Student: How does a binder grip a site that mixes exposed hydrophobic side chains with acids and amides? Our target, a polymer-forming cytoskeletal protein from Shewanella, offers a leucine-bearing helix, acidic loops and glutamine-rich strands.

The target sequence is: MFKRNKSTSELTYIAKSTCISGDTEFAGDALIGGQLKGQVISQGQITIEHEGTIQGQAQCYEMRIAGHFIGQLSCEKVIIMSTGTLEGEVASNQMEIHEGGQFIGMRIKETVNLLEGTQLFDDEKLKKLQELSAA

The starting design, a 72-residue helical minibinder, is: SFSFQAALQHFSPAEQARRREMLRLIMQLQVQPFRALRERSSRRVRRRARRIQRFANRVHRRLMRAARRAAQ

The predicted pose of the binder on its target:
């Protein structure tokens, strides 16, 4: 009875010839056919299509990669599809790599919710990074 | 292409552990602007979050540069 009124998710499509530099925030899901450089943020699913590229830093709930991701990714789940490449560092609770998918880099299995319930400013982490980077 | 994971093998076990912890902290701090946005924080709070992210980004660049040097 209640399924008729679900109009909460929006889908943004970025066409193949599009190139955006800077900070991009999607309200919902996104299909990336073009190139995004910089910071990319969504609360939903981002799919990098076969010819799409994201270079920089991304945070989302789920990332599906059929094209190329280069940089740092924080998400709940990442799926590297058969044509996809992730190059860089990923922090995720779950990772799937389909046959043919490539991961070049380092994964941190993060069981703490990067997308939920974390302190906004954690001075202890900041201080520790300052100390470790000074040594 | 450069791989941080592979480059770490050129460091002592203690240094590998330190650099892995640095990367973990970097990635946790890099999400601060997103956290501030999700919590509908004030402009002042969002600005501080971006400063923290910029610091984390600087440390990340230094960490990668040092690893590249060690791998050459």
């Amino acid at each position: 009875m209640f399924k008729r009124n679900k109009s909460t998710s929006e889908l943004t499509y970025i066409a193949k010839s599009t190139c955006i530099s800077g900070d991009t925030e999607f309200a919902g899901d996104a299909l990336i056919g073009g190139q995004l450089k910089g910071q990319v943020i969504s609360q939903g699913q981002i799919t990098i299509e076969h010819e799409g590229t994201i270079q920089g830093q991304a945070q989302c709930y789920e990332m599906r990669i059929a094209g190329h991701f280069i940089g740092q990714l924080s998400c709940e789940k990442v799926i590297i599809m058969s044509t996809g490449t992730l190059e860089g560092e990923v922090a995720s609770n779950q990772m799937e790599i389909h046959e043919g998918g490539q991961f070049i880099g380092m994964r941190i299995k993060e069981t703490v919710n990067l997308l939920e319930g974390t302190q906004l400013f954690d001075d202890e982490k900041l201080k520790k990074l300052q100390e470790l980077s000074a040594a | 292409s450069f791989s941080f994971q592979a480059a770490l093998q050129h460091f002592s076990p203690a240094e590998q552990a330190r650099r892995r912890e640095m990367l973990r902290l970097i990635m946790q701090l890099q999400v601060q602007p997103f956290r501030a946005l999700r919590e509908r924080s004030s402009r002042r709070v969002r600005r501080r979050a971006r400063r923290i992210q910029r610091f984390a980004n600087r440390v990340h660049r230094r960490l990668m540069r040092a690893a590249r040097r060690a791998a050459q």

Tutor: It has to cover the hydrophobic patches while leaving polar groups a partner or access to water. All structures and binding outcomes here are predicted, not measured. Each design is made from, and compared with, the best so far, called the template.

Student: The binder's Phe34, in its second helix, rests against target Ile41 and Gln59. What does Phe34Ile do?

Tutor: Predicted binding is weaker. Ile34 keeps target Ile41 and meets Gln39, including through a backbone hydrogen bond, but loses Gln59. The broad ring probably covers these strands better than a short, branched side chain.

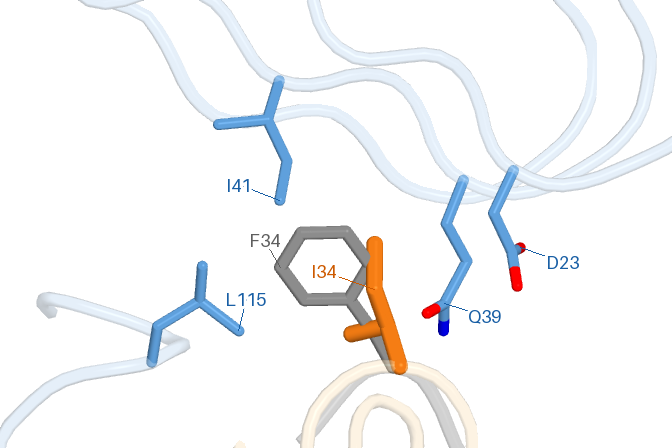
Phe34Ile near target Gln39 and Ile41, with the old side chain gray, the new one orange and target residues blue. Each close-up shows one of several predicted models, with close polar atoms joined by dashes; the text goes by what most predictions agree on, which may be fewer bonds.

Student: Binder Gln32 touches target Leu120. How does Gln32Trp fare?

Tutor: It is predicted to be severely damaging. The indole lies against target Phe121 and Asp122, while binder Arg24 loses its salt bridge to target Glu110. Fitting so large a ring may disturb contacts elsewhere.

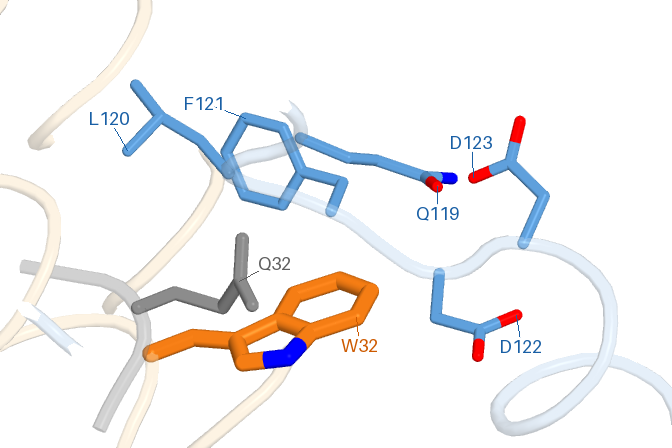
Gln32Trp beside target Leu120, Phe121 and Asp122.

Student: In the binder's first helix, Gln5 only grazes target Gly105 and Met106. What about Gln5Glu?

Tutor: The predicted effect is strongly negative. Glu5 contacts target Ile108 and Lys109, hydrogen bonding to the latter's backbone, but the binder shifts and its Glu21 loses a salt bridge to target Lys128. The added charge may favor a poorer placement on this acidic surface.

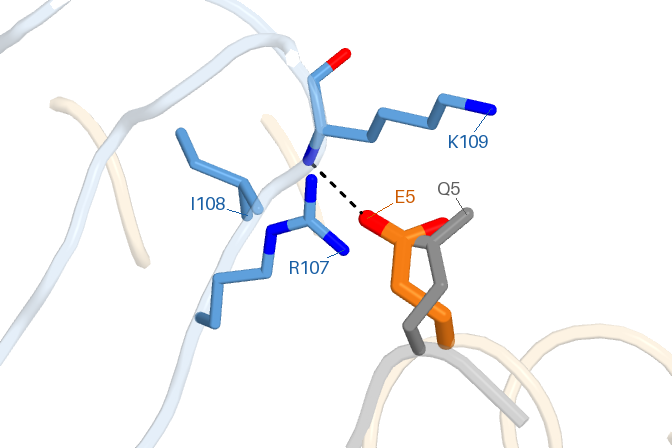
Gln5Glu with target Arg107, Ile108 and Lys109, the old binder overlaid on the new pose.

Student: Binder Leu29 sits against Lys125, Leu126 and Leu129 on the target helix. What happens with Leu29Val?

Tutor: It is predicted to be tolerated, without displacing the template. Valine touches the same three residues, so a smaller hydrophobic group appears sufficient.

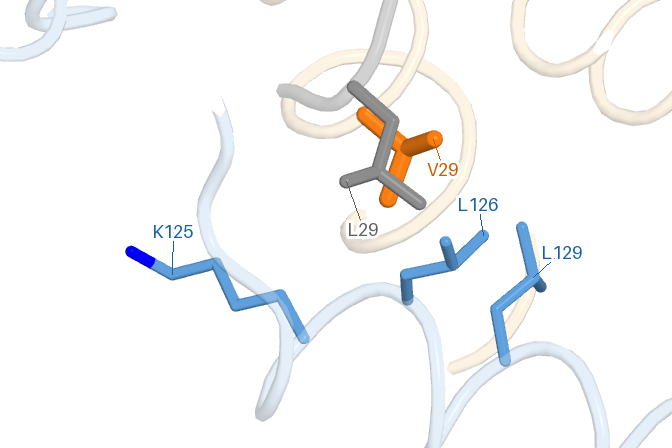
Leu29Val against target Lys125, Leu126 and Leu129.

Student: And Leu29Gly, replacing that same leucine against the target helix?

Tutor: Predicted binding is far weaker. The binder cannot be placed with confidence, so there are no new contacts to trust. Glycine removes the side chain and tends to destabilize helices, and either effect could be responsible.

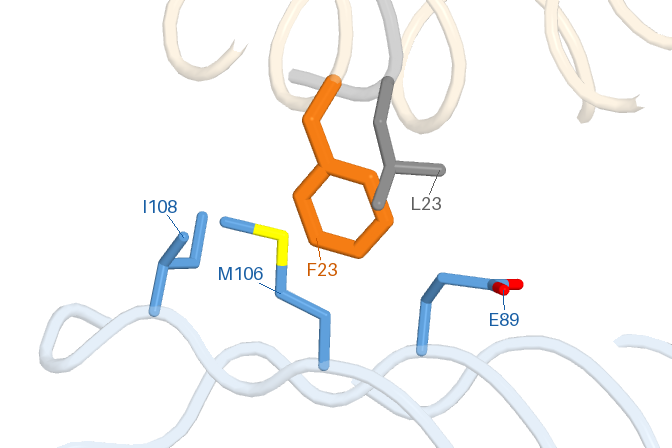
Leu29Gly overlaid on the earlier design's pose, near target Lys125, Leu126 and Leu129.

Student: Binder Leu23 lies on the target strands at Glu89, Met106 and Ile108. What comes of Leu23Phe?

Tutor: This edit is predicted to be very damaging. Phe23 retains target Glu89 and Ile108 but loses Met106, and binder Met27 comes away from target Val90. The rigid ring may fit this spot poorly and unsettle neighboring packing.

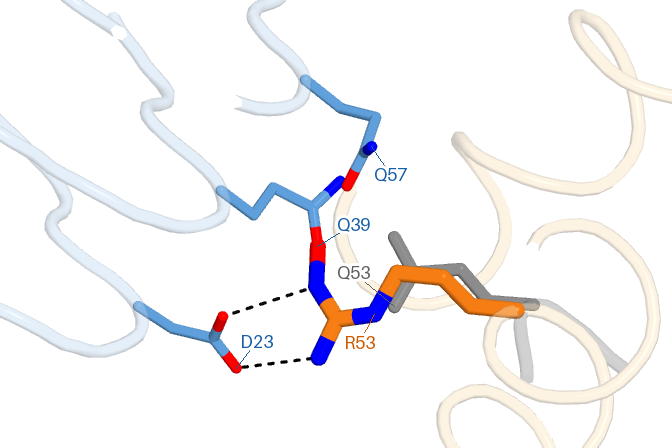
Leu23Phe with target Glu89, Met106 and Ile108.

Student: Gln53, in the binder's third helix, hydrogen bonds to target Gln39. How does Gln53Arg compare?

Tutor: Its predicted effect is negative. Arg53 forms a salt bridge with target Asp23, but its old hydrogen bond goes, as does one between binder Asn57 and target Gln57. The ion pair apparently does not repay the lost amide pairings.

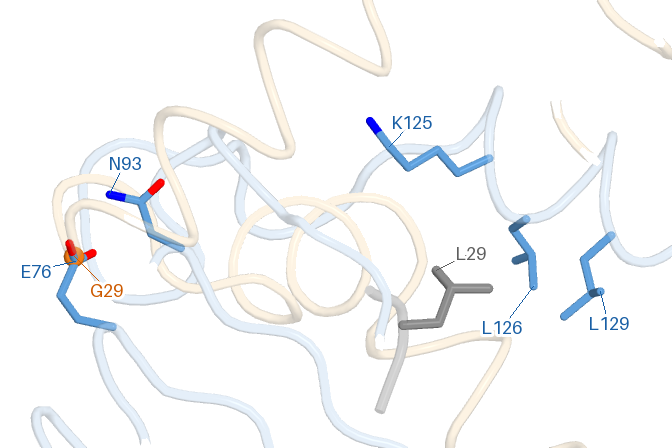
Gln53Arg near target Asp23, Gln39 and Gln57.

Student: Binder Phe55 covers target Leu126, Leu129 and Gln130. What follows from Phe55Leu?

Tutor: Predicted binding is about the same, so the starting design remains the template. Of those target residues, Leu55 keeps only Leu126, which suggests that the ring's full reach is dispensable.

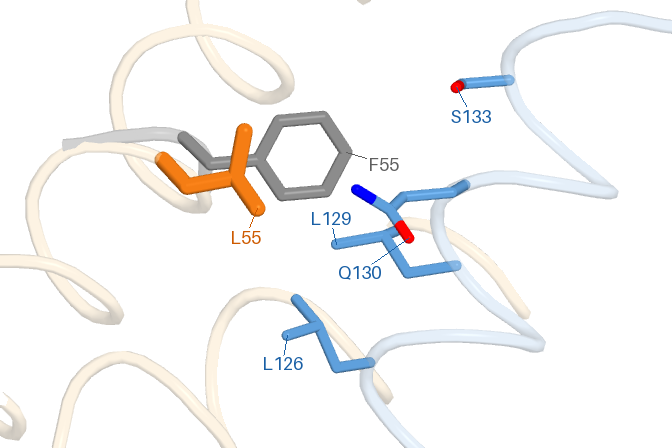
Phe55Leu beside target Leu126, Leu129 and Gln130.

Student: Binder Glu39, late in the second helix, makes only faint contact with target Leu120. What does Glu39Arg do?

Tutor: It is predicted to be advantageous, and this design becomes the template. Arg39 rests on target Leu120 and hydrogen bonds to the backbone of Gly117. Binder Arg35 trades its bond to the target backbone at Leu115 for bonds at Gln119 and Leu120. Unlike glutamate, arginine can donate hydrogen bonds to carbonyls, and its charge probably suits this acidic loop.

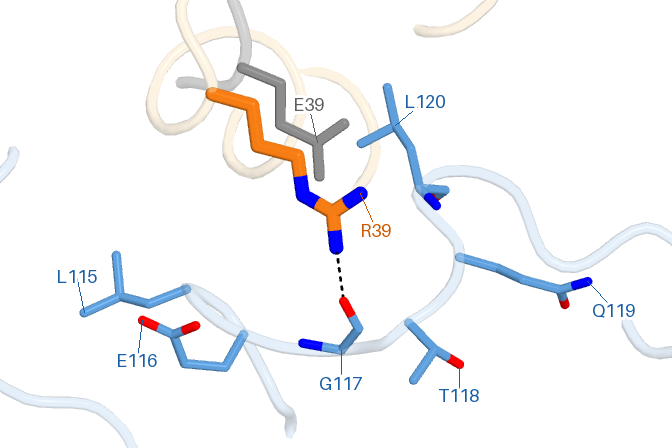
Glu39Arg along the target loop from Leu115 to Leu120.

Student: With Arg39 carried forward, binder His60 hydrogen bonds to target Gln72 and Glu89. What about His60Tyr?

Tutor: The predicted effect is neutral, and the template stays. Tyr60 keeps both hydrogen bonds and adds packing against target Glu89. One polar ring seems to stand in for the other.

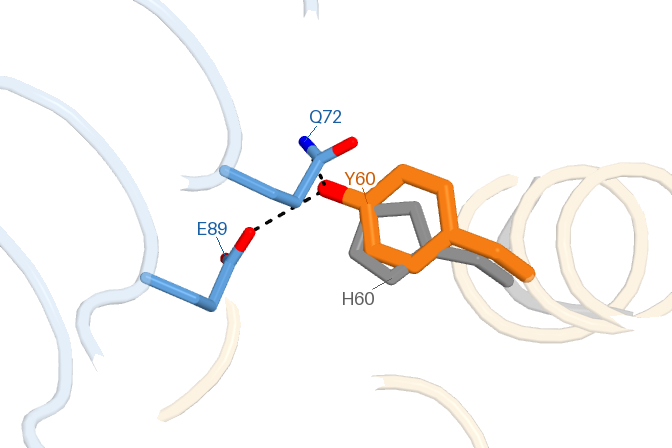
His60Tyr with target Gln72 and Glu89.

Student: Binder Val59 touches target Leu129 and Ser133. How does Val59Tyr turn out?

Tutor: Predicted binding hardly changes, so the edit is not kept. Tyr59 holds both contacts and adds target Gln130, but binder Leu29 and Ile52 each lose a contact with the target helix. The gains and losses may cancel.

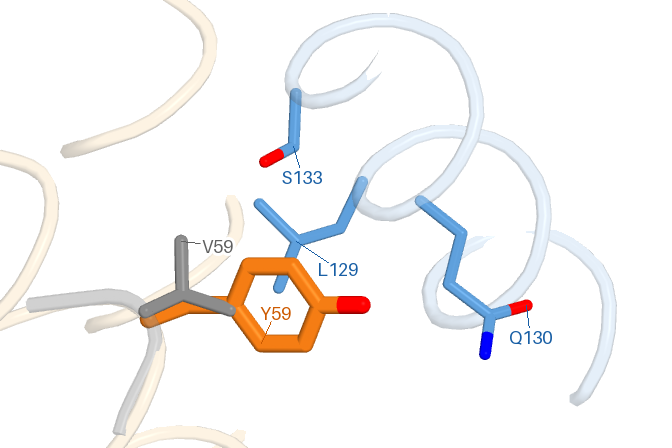
Val59Tyr against target Leu129, Gln130 and Ser133.

Student: Ser41, in a binder loop, just brushes target Leu120. What is the result of Ser41Val?

Tutor: Predicted binding is weaker. Val41 is equally peripheral, while binder Val31 and Phe34 lose target Leu114, and binder Arg35 loses its bond to target Leu120. The local contacts do not explain this, though a branched side chain might alter the loop's shape.

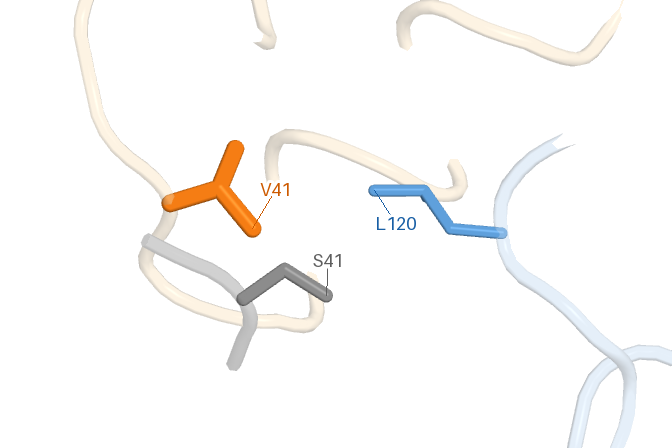
Ser41Val near target Leu120.

Student: Back to binder His60 and its hydrogen bonds to target Gln72 and Glu89. What happens with His60Gln?

Tutor: Predicted binding is stronger, and the template now carries both Arg39 and Gln60. Gln60 gives up those bonds and lies against target Gln57 as the binder repositions. Binder Gln5 gains a hydrogen bond to target Glu89, and binder Leu23 leaves target Met106 and Ile108 for Gln72. The benefit probably comes from the whole new arrangement, which a flexible amide may allow more readily than either ring.

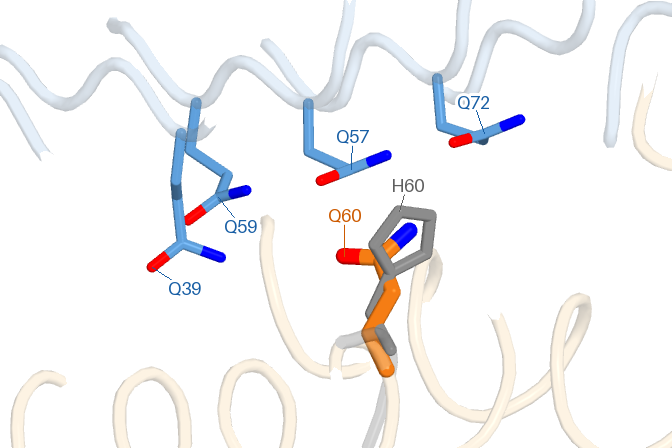
His60Gln with target Gln39, Gln57, Gln59 and Gln72, the old binder overlaid on the new pose.

Student: In this template, binder Gln32 scarcely reaches target Leu120 and Phe121. What about Gln32Ile?

Tutor: It is predicted to be tolerated, but is not adopted. Ile32 settles against target Leu120 with no changes elsewhere, so that contact seems to add little.

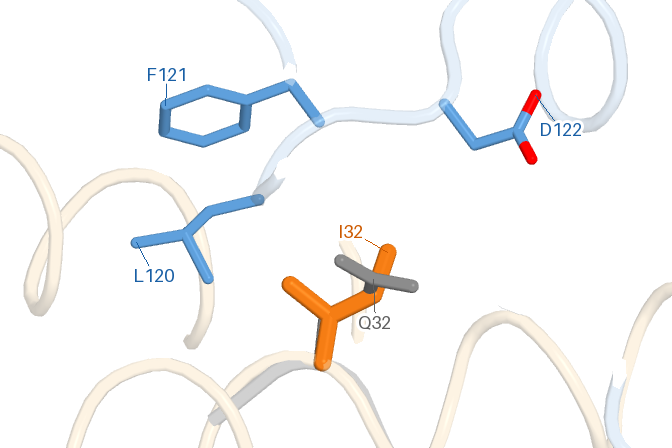
Gln32Ile beside target Leu120, Phe121 and Asp122.

Student: Binder Phe55 still covers target Leu126, Leu129 and Gln130. How does Phe55Tyr do?

Tutor: Predicted binding stays level, leaving the template as it is. Tyr55 keeps those contacts and hydrogen bonds to target Ser133, while binder Val59 loses target Leu129. A hydroxyl must give up water to make such a bond, which may leave little net gain.

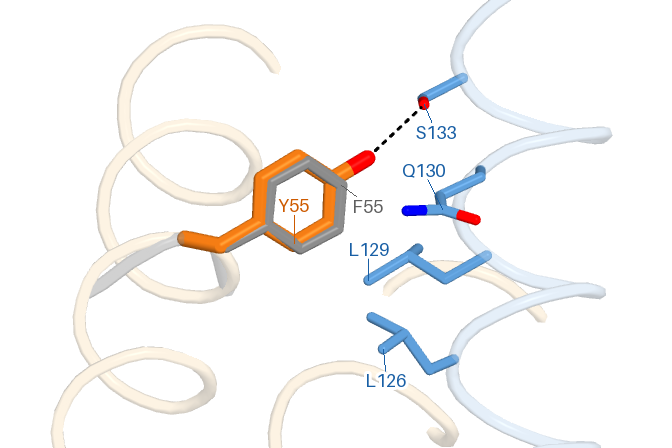
Phe55Tyr with target Leu126, Leu129, Gln130 and Ser133.

Student: And Gln32Leu, where the binder's glutamine skims target Leu120 and Phe121?

Tutor: The predicted effect is negligible, and glutamine stays. Leu32 contacts target Leu115 instead. This position seems to accept medium-sized side chains, polar or not. Tryptophan may simply be too large, although that result belongs to an earlier template.

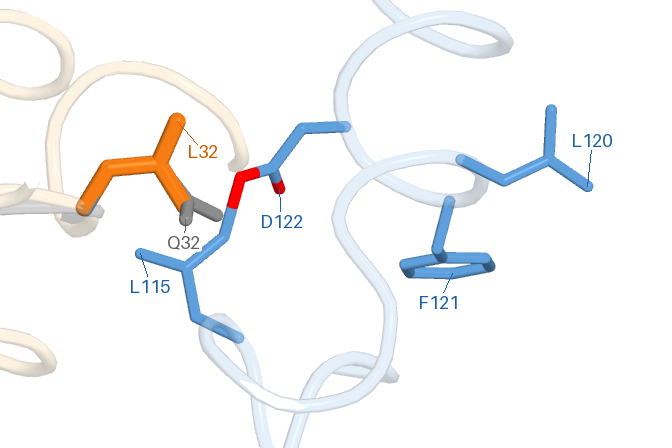
Gln32Leu near target Leu115, Leu120 and Phe121.

Student: Binder Met64, in the third helix, leans on target Gln72. What does Met64Ile change?

Tutor: Predicted binding is much the same, and the template is retained. Ile64 makes only glancing contact with target Gln57 and Gln72, suggesting that the methionine's packing contributes little.

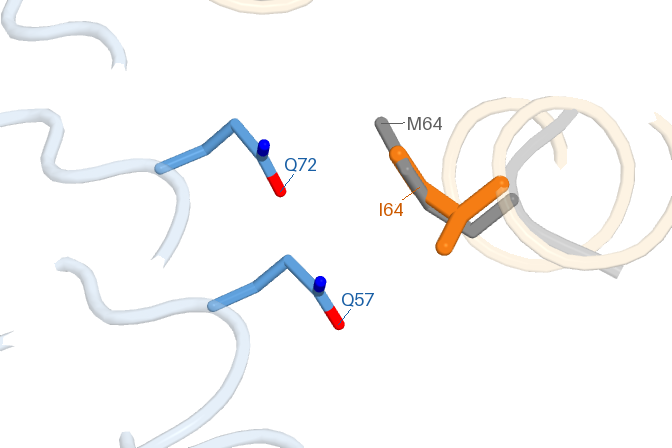
Met64Ile near target Gln57 and Gln72.

Student: Binder Gln30 lies against target Gln59 and hydrogen bonds to Ser74. What comes of Gln30Met?

Tutor: It is predicted to be highly damaging. Met30 moves to target Gln57 and the binder shifts, losing hydrogen bonds from its Gln5 to target Glu89 and from its Gln28 to the backbone of target Lys109. Methionine is similar in size but lacks the amide, whose bond probably helps hold this arrangement.

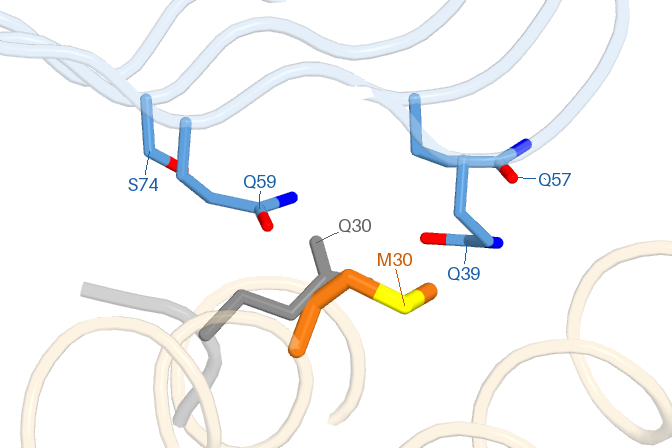
Gln30Met with target Gln57, Gln59 and Ser74, the old binder overlaid on the new pose.

Student: Which design is best overall?

Tutor: The one with Glu39Arg and His60Gln. Its predicted binding is far stronger than the starting design's, and its interface is modelled with confidence.

Its sequence is: SFSFQAALQHFSPAEQARRREMLRLIMQLQVQPFRALRRRSSRRVRRRARRIQRFANRVQRRLMRAARRAAQ

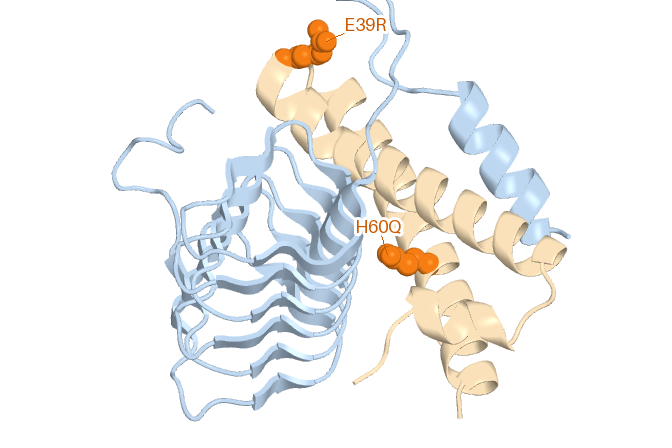
The whole final complex, with the target pale blue, the binder pale orange, and binder Arg39 and Gln60 as orange spheres.

Student: So what does this target want from a binder?

Tutor: The predictions favor hydrophobic cover for the target helix around Leu126 and Leu129, supplied by binder Met22, Leu25, Ile26, Leu29, Phe55 and Val59. Binder Val45, Ala49 and Ile52 cover target Phe121. Several of these roles rest on modelled contacts alone, but the edits show some latitude: position 29 accepts valine, 55 leucine or tyrosine, and 59 tyrosine.

Near the target's acids, they favor arginine, most clearly at binder position 39, which ends up paired with target Glu116. Along the strands, they favor glutamine at binder positions 30 and 60, alongside leucine at 23 and phenylalanine at 34.

They argue against glycine at binder position 29, bulky rings at 23 and 32, glutamate at 5, valine at 41, arginine at 53, and losing the amide at 30. A new salt bridge or hydrogen bond does not by itself improve predicted binding, so each has to be weighed against what the rest of the interface gives up.